Interviewer: How does a binder grip a helical surface where leucine, isoleucine and tryptophan lie among charged side chains? It has to cover the greasy parts without stranding the charges. Here the surface belongs to a bacterial sensor of an ECF-type sigma factor, and the binder is a 90-residue minibinder.

The target sequence is MKHKLLYIIILLISVSSFAQPKQGKIRALKIAFITEKLNLTEAEAEKFWPIYNTYDKNTSKIKHEEVYKIRQEIRQNMGTLSDAKANELLDRLIEAENNLSNEKIKLASKLRKVISAKKIILLKVAEEEFNRKMLERMKNMRQKRMNKNKP

The starting binder is SEIKKALKSLFKVAEKALGKKLYKEFKSFAELLFEDDDIASDPKTAYRIMVAFGRYLLASSSSSGSISKKNKKIFKSALKALADAVEKDD

The predicted pose of the binder on its target:
Amino acid sequence: MKHKLLYIIILLISVSSFAQPKQGKIRALKIAFITEKLNLTEAEAEKFWPIYNTYDKNTSKIKHEEVYKIRQEIRQNMGTLSDAKANELLDRLIEAENNLSNEKIKLASKLRKVISAKKIILLKVAEEEFNRKMLERMKNMRQKRMNKNKP
Amino acid sequence: SEIKKALKSLFKVAEKALGKKLYKEFKSFAELLFEDDDIASDPKTAYRIMVAFGRYLLASSSSSGSISKKNKKIFKSALKALADAVEKDD
Repeated sequence: MKHKLLYIIILLISVSSFAQPKQGKIRALKIAFITEKLNLTEAEAEKFWPIYNTYDKNTSKIKHEEVYKIRQEIRQNMGTLSDAKANELLDRLIEAENNLSNEKIKLASKLRKVISAKKIILLKVAEEEFNRKMLERMKNMRQKRMNKNKP
Repeated sequence: SEIKKALKSLFKVAEKALGKKLYKEFKSFAELLFEDDDIASDPKTAYRIMVAFGRYLLASSSSSGSISKKNKKIFKSALKALADAVEKDD
């Protein structure tokens, strides 16, 4: 009885404290989803995950340190944006997209040596499906909170 | 059941084998799996995912050397026992 209440309280605190730094828990769910969809063997998983983790880290860095900052500069300067500054921001966006694309190419090249091409394609599908499911879950959690606040 | 026995055995060895930091991560993920309504409604899938995450932790720690070879073998065997129990329960 006490342990169930403590377990529930710990889970509720964990969910509540995830408002800002959720990447660790979301990433763990993504790992679980990919693992289920690809049905990796033990040997495949030992070779796959170091490669995928490097890719995920590098693309996350590009998205958070380059793309997000560029988008913020655009938003903050749109009313005073010169043609010269617009061209600079566009060049930076194109370079960031090229860097993201290069990471995808490197991932596929490395994974071809350790898993089947079919599983590499399934990885792309799984990532897209995960993003869709997570968006749905966030919408549902928001809706449940709104319903609980109703009189 | 054999799944429940294998699960208990897995967690009994996990803290020593993984060490405190990785054990906390493994345990937190296991708890998250059974909080998730979609995943918890299919317990066999939840256990398969838990096994895969354990293997992920071993794979991710291989280059760092944070887990001894002996402890990797112990935890790997416990993961296999749970995986085997899940597949037998069909």

Designer: All the structures and binding effects here are computed predictions, not experimental findings. Each candidate carries binder mutations and is compared with the template, the best design so far.

Interviewer: Binder Leu32, in helix 2, rests against target Leu29. Does p.Leu32Phe leave affinity intact?

Designer: Predicted affinity actually rises sharply, and this becomes the template. Phe32 covers target Lys25 as well as Leu29. The pose shifts, letting binder Ser28 hydrogen-bond to Lys25 and binder Ile39 reach Leu29. The larger ring probably buries more nonpolar surface.

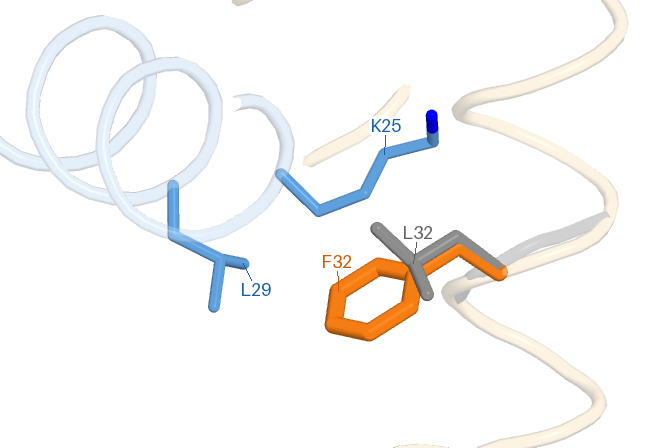
The site of p.Leu32Phe with target Lys25 and Leu29, the old side chain gray, the new one orange and the target's residues blue. In every panel, a dashed line is a polar contact in that particular model; the text counts only contacts that most of the models share.

Interviewer: Do p.Ser1Gly, p.Glu31Ile, p.Tyr56Ser and p.Ala59Lys together do anything to binding? Ser1 has no lasting contact, and Glu31 meets target Ile13 and Ser14. In helix 4, Tyr56 lies on target Ile31 and Trp49 and hydrogen-bonds to Asn53, while Ala59 meets target Ala45 and Glu46.

Designer: Yes, they greatly weaken predicted binding, so the template stays. No reliable pose emerges. I suspect losing the tyrosine ring uncovers a hydrophobic patch, but no mutation is isolated.

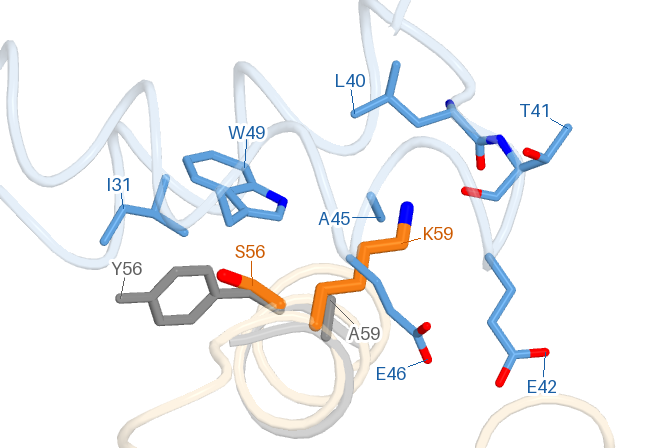
Mutations p.Tyr56Ser and p.Ala59Lys overlaid on the template's pose, near target Ile31, Ala45, Glu46 and Trp49.

Interviewer: Suppose the template acquires p.Ala46Met, p.Ile49Leu and p.Arg55Lys, all in helix 4. Only Ile49 has a steady partner, target Ala32. Which way does binding move?

Designer: Upward, by prediction, and all three carry forward. Leu49 reaches target Ala32 and Phe33, Lys55 grazes Thr35, and Met46 makes no steady contact. The pose shifts, bringing binder Phe29 onto target Ala32. A snugger hydrophobic fit is plausible, though the credit is shared.

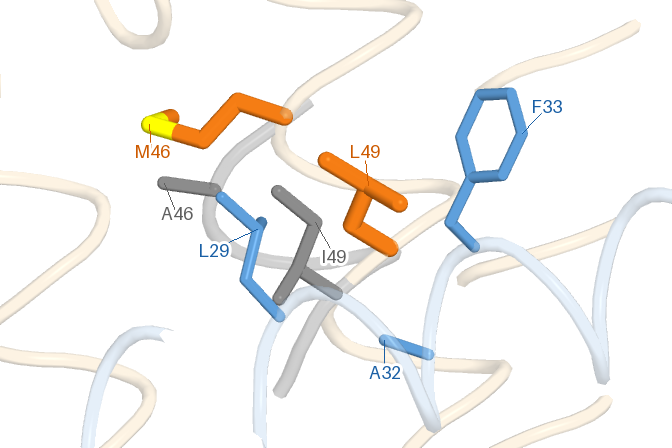
Mutations p.Ile49Leu and p.Ala46Met, with target Leu29, Ala32 and Phe33.

Interviewer: Is a candidate with p.Ser28Asp, p.Asp38Glu and p.Ala52Ser an improvement? Ser28 hydrogen-bonds to target Lys25, Asp38 brushes target Arg137, and Ala52 in helix 4 sits against target Ala32, Thr35 and Glu36.

Designer: Predicted binding is neither better nor worse, so none is kept. Asp28 only skims Lys25, Glu38 still brushes Arg137, and Ser52 keeps the same neighbours. Serine is probably small enough to fit there.

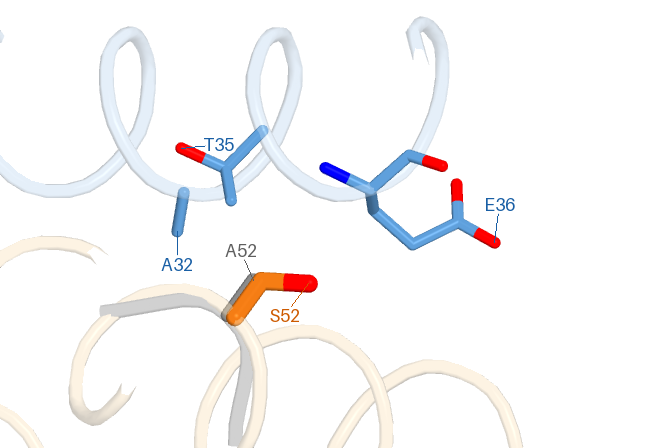
Mutation p.Ala52Ser beside target Ala32, Thr35 and Glu36.

Interviewer: Imagine only p.Ser28Asp, at that hydrogen bond to target Lys25. How does affinity compare?

Designer: Modelled affinity is roughly unchanged, and the template stands. Asp28 loses the bond and lightly touches target Ser16 and Gln20, which suggests the bond contributes little.

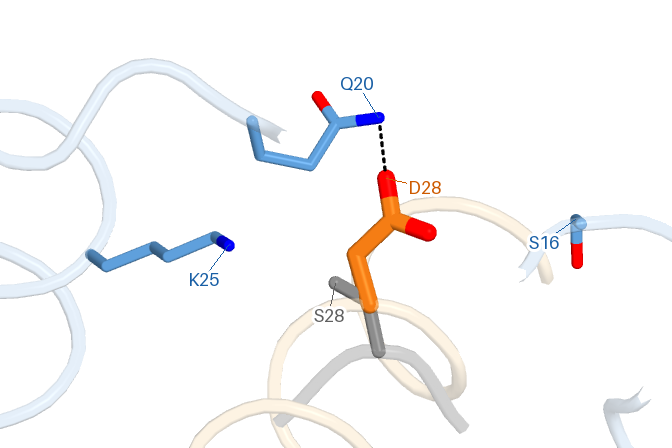
Mutation p.Ser28Asp with target Ser16, Gln20 and Lys25.

Interviewer: Say whether p.Lys8Ile, p.Phe32Met, p.Ala52Trp and p.Lys72Glu hurt or help. Lys8 grazes target Leu5, and Lys72 grazes target Glu46. Phe32 covers target Lys25 and Leu29, and Ala52 faces target Ala32, Thr35 and Glu36.

Designer: They hurt predicted binding badly and are dropped. The binder finds no dependable placement. Tryptophan may overcrowd position 52, methionine lacks the ring's broad face, and Glu72 could repel the target's glutamates. Any of these might be responsible.

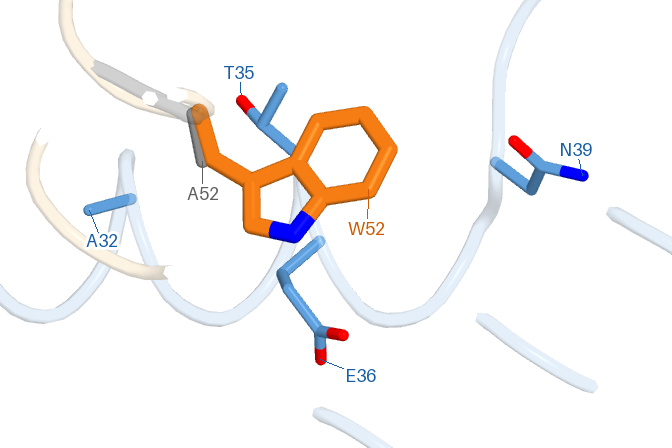
Mutation p.Ala52Trp overlaid on the template's pose, near target Ala32, Thr35, Glu36 and Asn39.

Interviewer: Now p.Ser28Asp comes with p.Ser60Val, p.Ser62Ala and p.Ser63Ala in helix 4. Ser28 bonds to target Lys25, Ser62 touches and hydrogen-bonds to target Glu46, and the other two have no steady partner. Is affinity preserved?

Designer: It is predicted to increase, and all four join the template. Ala62 and Ala63 lie against target Glu46, and Val60 brushes Trp49 and Asn53. Asp28 has no steady contact, and binder Leu49 leaves target Phe33. Since p.Ser28Asp alone is neutral, the gain probably comes from the other three. They offer nonpolar surface, and alanine favors a helix more than serine does.

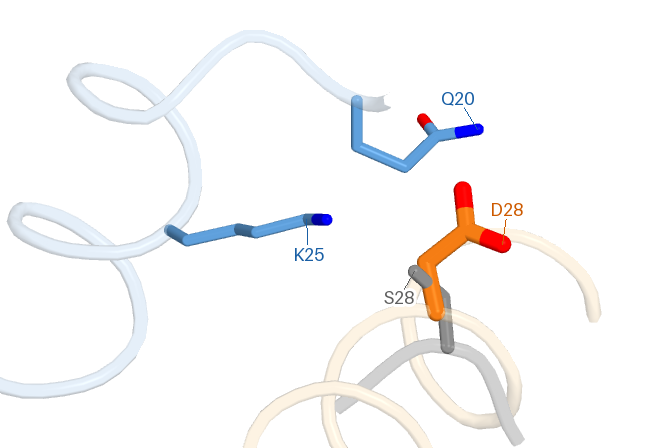
Mutation p.Ser28Asp with target Gln20 and Lys25.

Interviewer: Binder Asp36, in a loop, forms a salt bridge with target Arg137. Does p.Asp36Ser have any effect?

Designer: Not really; it is predicted to be neutral and isn't kept. Ser36 loses contact, but binder Asp38 takes over the salt bridge and binder Ile39 leans on Arg137, apparently compensating.

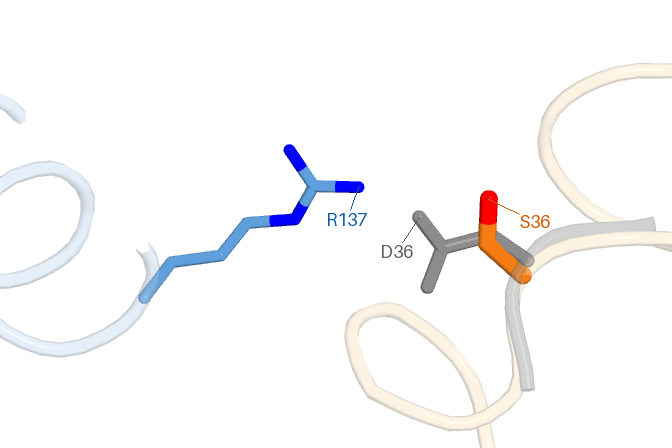
Mutation p.Asp36Ser near target Arg137.

Interviewer: Binder Phe53, in helix 4, sits on target Ala28 and Ile31. If the template gains p.Phe53Tyr, where does binding go?

Designer: Probably nowhere. The prediction stays flat, so Phe53 remains. Tyrosine meets the same residues, suggesting the ring does the work and the hydroxyl adds little.

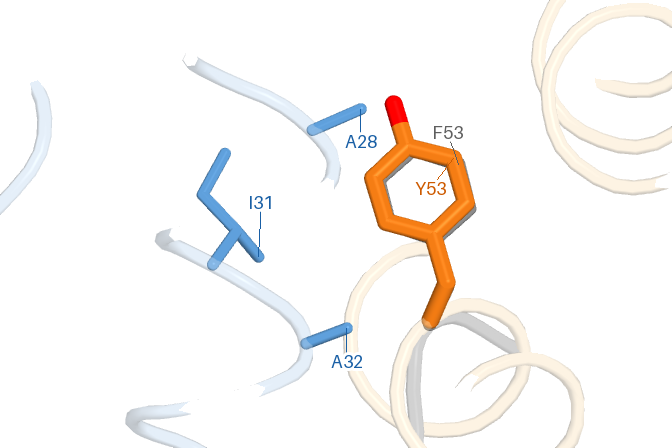
Mutation p.Phe53Tyr with target Ala28, Ile31 and Ala32.

Interviewer: Binder Ala59 touches target Ala45 and Glu46. Does p.Ala59Trp represent an improvement?

Designer: No, computed binding is about the same, and alanine stays. Trp59 keeps those partners and adds target Thr35 and Trp49. There seems to be room for bulk, but the contacts don't explain why it brings no gain.

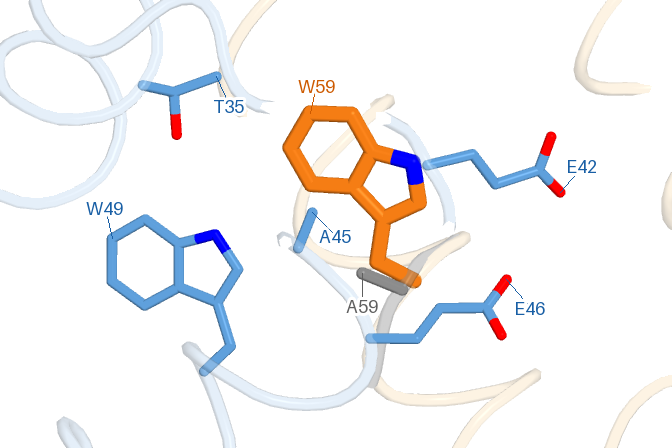
Mutation p.Ala59Trp among target Thr35, Ala45, Glu46 and Trp49.

Interviewer: Picture a version with p.Lys4Glu, p.Ala52Ser and p.Phe53Tyr. Lys4 has no steady partner, Ala52 meets target Ala32, Thr35 and Glu36, and Phe53 meets target Ala28 and Ile31. How does it compare?

Designer: Expected affinity is comparable, leaving the template unchanged. Glu4 touches target Leu6, and Tyr53 keeps the ring's contacts. Ser52 stays against Ala32 and Thr35 and hydrogen-bonds to Glu36. That bond may merely replace one to water.

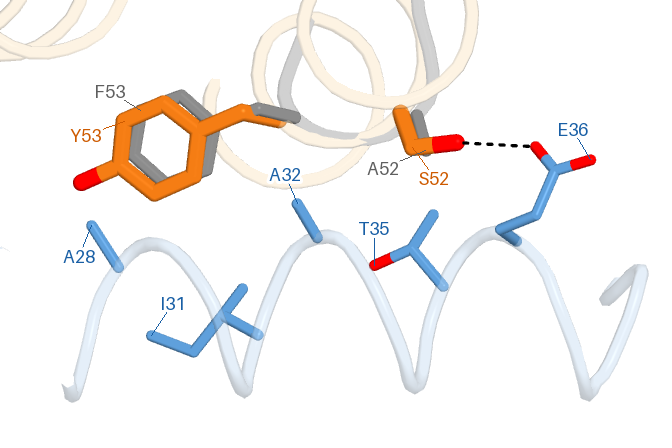
Mutations p.Ala52Ser and p.Phe53Tyr with target Ala28, Ile31, Ala32, Thr35 and Glu36.

Interviewer: Do p.Phe29Leu, p.Tyr47Ile and p.Lys72Thr help or hurt? Phe29, in helix 2, covers target Ala28, Leu29 and Ala32. Tyr47 has no steady contact, and Lys72 in helix 5 forms salt bridges with target Glu42 and Glu46.

Designer: They hurt, by prediction, and are discarded. Leu29 on the binder no longer reaches target Ala32, and neither Thr72 nor Ile47 holds a contact. Binder Phe32 picks up target Ile26 and binder Ile39 picks up Arg137, but that apparently cannot offset the lost ring, the lost charge, or both.

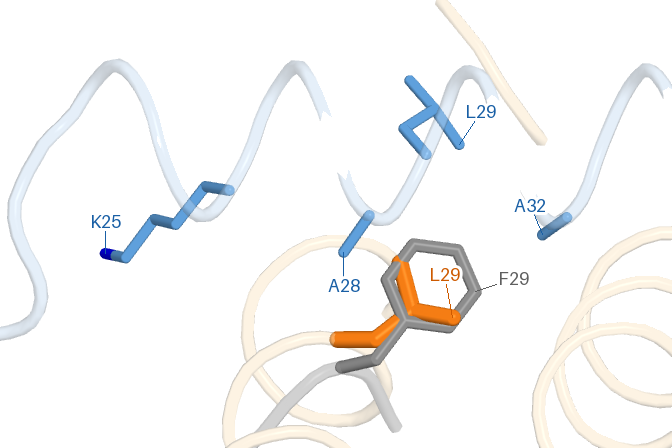
Mutation p.Phe29Leu with target Lys25, Ala28, Leu29 and Ala32.

Interviewer: Does affinity hold with p.Asp28Phe, p.Ile39Met, p.Tyr56Arg and p.Ala62His? Asp28 has no steady partner, Ile39 touches target Leu29, and Ala62 touches target Glu46. Tyr56 lies across target Ile31, Trp49 and Asn53, hydrogen-bonding to the last.

Designer: No, predicted affinity drops steeply, and the template stays. There is no credible pose to inspect. Arginine may be a poor substitute for a ring on that hydrophobic patch. Both candidates replacing Tyr56 fare very badly, though each carries other mutations.

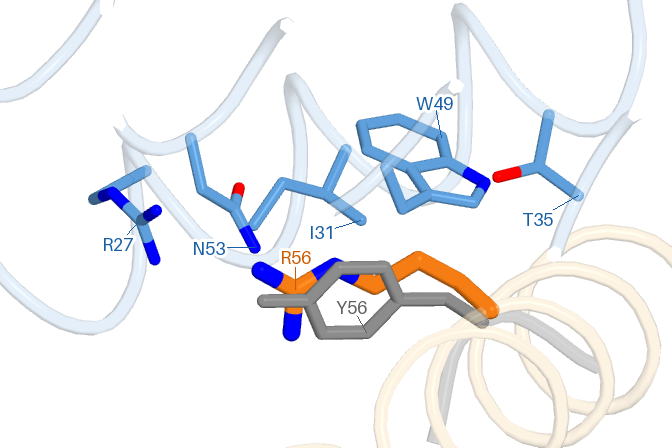
Mutation p.Tyr56Arg overlaid on the template's pose, near target Ile31, Trp49 and Asn53.

Interviewer: Do p.Lys4Glu, p.Phe53Tyr, p.Lys55Arg and p.Val60Ile change anything? Lys4 is without a partner, Phe53 rests on target Ala28 and Ile31, Lys55 grazes target Thr35, and Val60 grazes target Trp49 and Asn53.

Designer: Not really; the set is predicted to be neutral and isn't adopted. Each position keeps its contacts or lack of them, probably because the three at the interface retain similar chemistry.

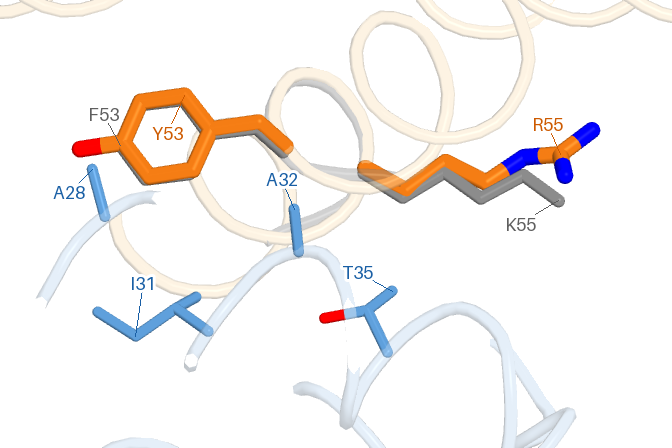
Mutations p.Phe53Tyr and p.Lys55Arg with target Ala28, Ile31, Ala32 and Thr35.

Interviewer: Binder Ile3, in helix 1, has no lasting target contact. With p.Ile3Pro, which way would binding move?

Designer: It most likely stays flat, and Ile3 remains. Pro3 also holds no contact, although binder Ala63 now meets target Pro50. Proline is often tolerated at the start of a helix.

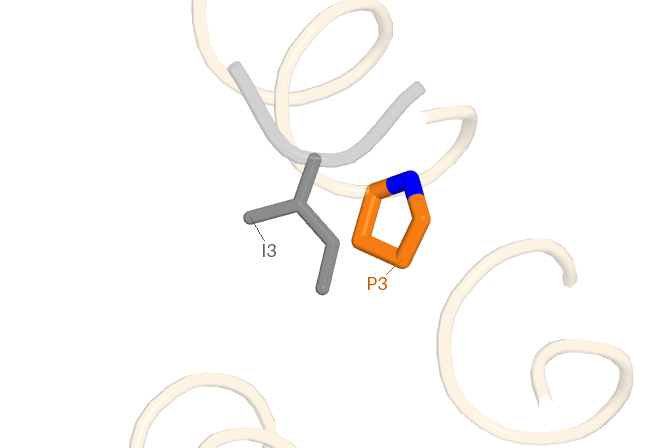
Mutation p.Ile3Pro, with no target residue close enough to draw.

Interviewer: Which design is best overall?

Designer: The template carrying p.Ser28Asp, p.Leu32Phe, p.Ala46Met, p.Ile49Leu, p.Arg55Lys, p.Ser60Val, p.Ser62Ala and p.Ser63Ala. It is predicted to bind far better than the starting binder, with a confidently modelled interface.

Its sequence is SEIKKALKSLFKVAEKALGKKLYKEFKDFAEFLFEDDDIASDPKTMYRLMVAFGKYLLAVSAASGSISKKNKKIFKSALKALADAVEKDD

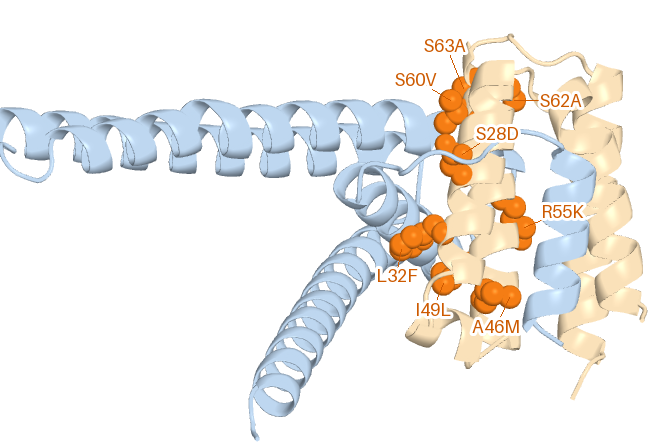
The final complex, target pale blue and binder pale orange, with side chains that differ from the start as orange spheres.

Interviewer: So what does this target want from a binder?

Designer: The predictions favor hydrophobic cover over target Ala28, Leu29, Ile31 and Ala32, supplied by binder Phe29, Phe32, Ile39, Leu49 and an aromatic ring at 53. Phe32 has the clearest support, since it appears as a single mutation. They also favor binder Tyr56 across target Ile31, Trp49 and Asn53, a small residue at 52, and small nonpolar residues at 60, 62 and 63. Binder Lys72 and Lys76 complement the acidic patch at target Glu42 and Glu46, and either binder Asp36 or Asp38 can pair with target Arg137.

They argue against replacing the rings at binder positions 29, 32 and 56, crowding 52, or removing the positive charge at 72, although those warnings come from combined mutations. Extra contacts, such as those of tryptophan at 59, do not by themselves improve predicted binding.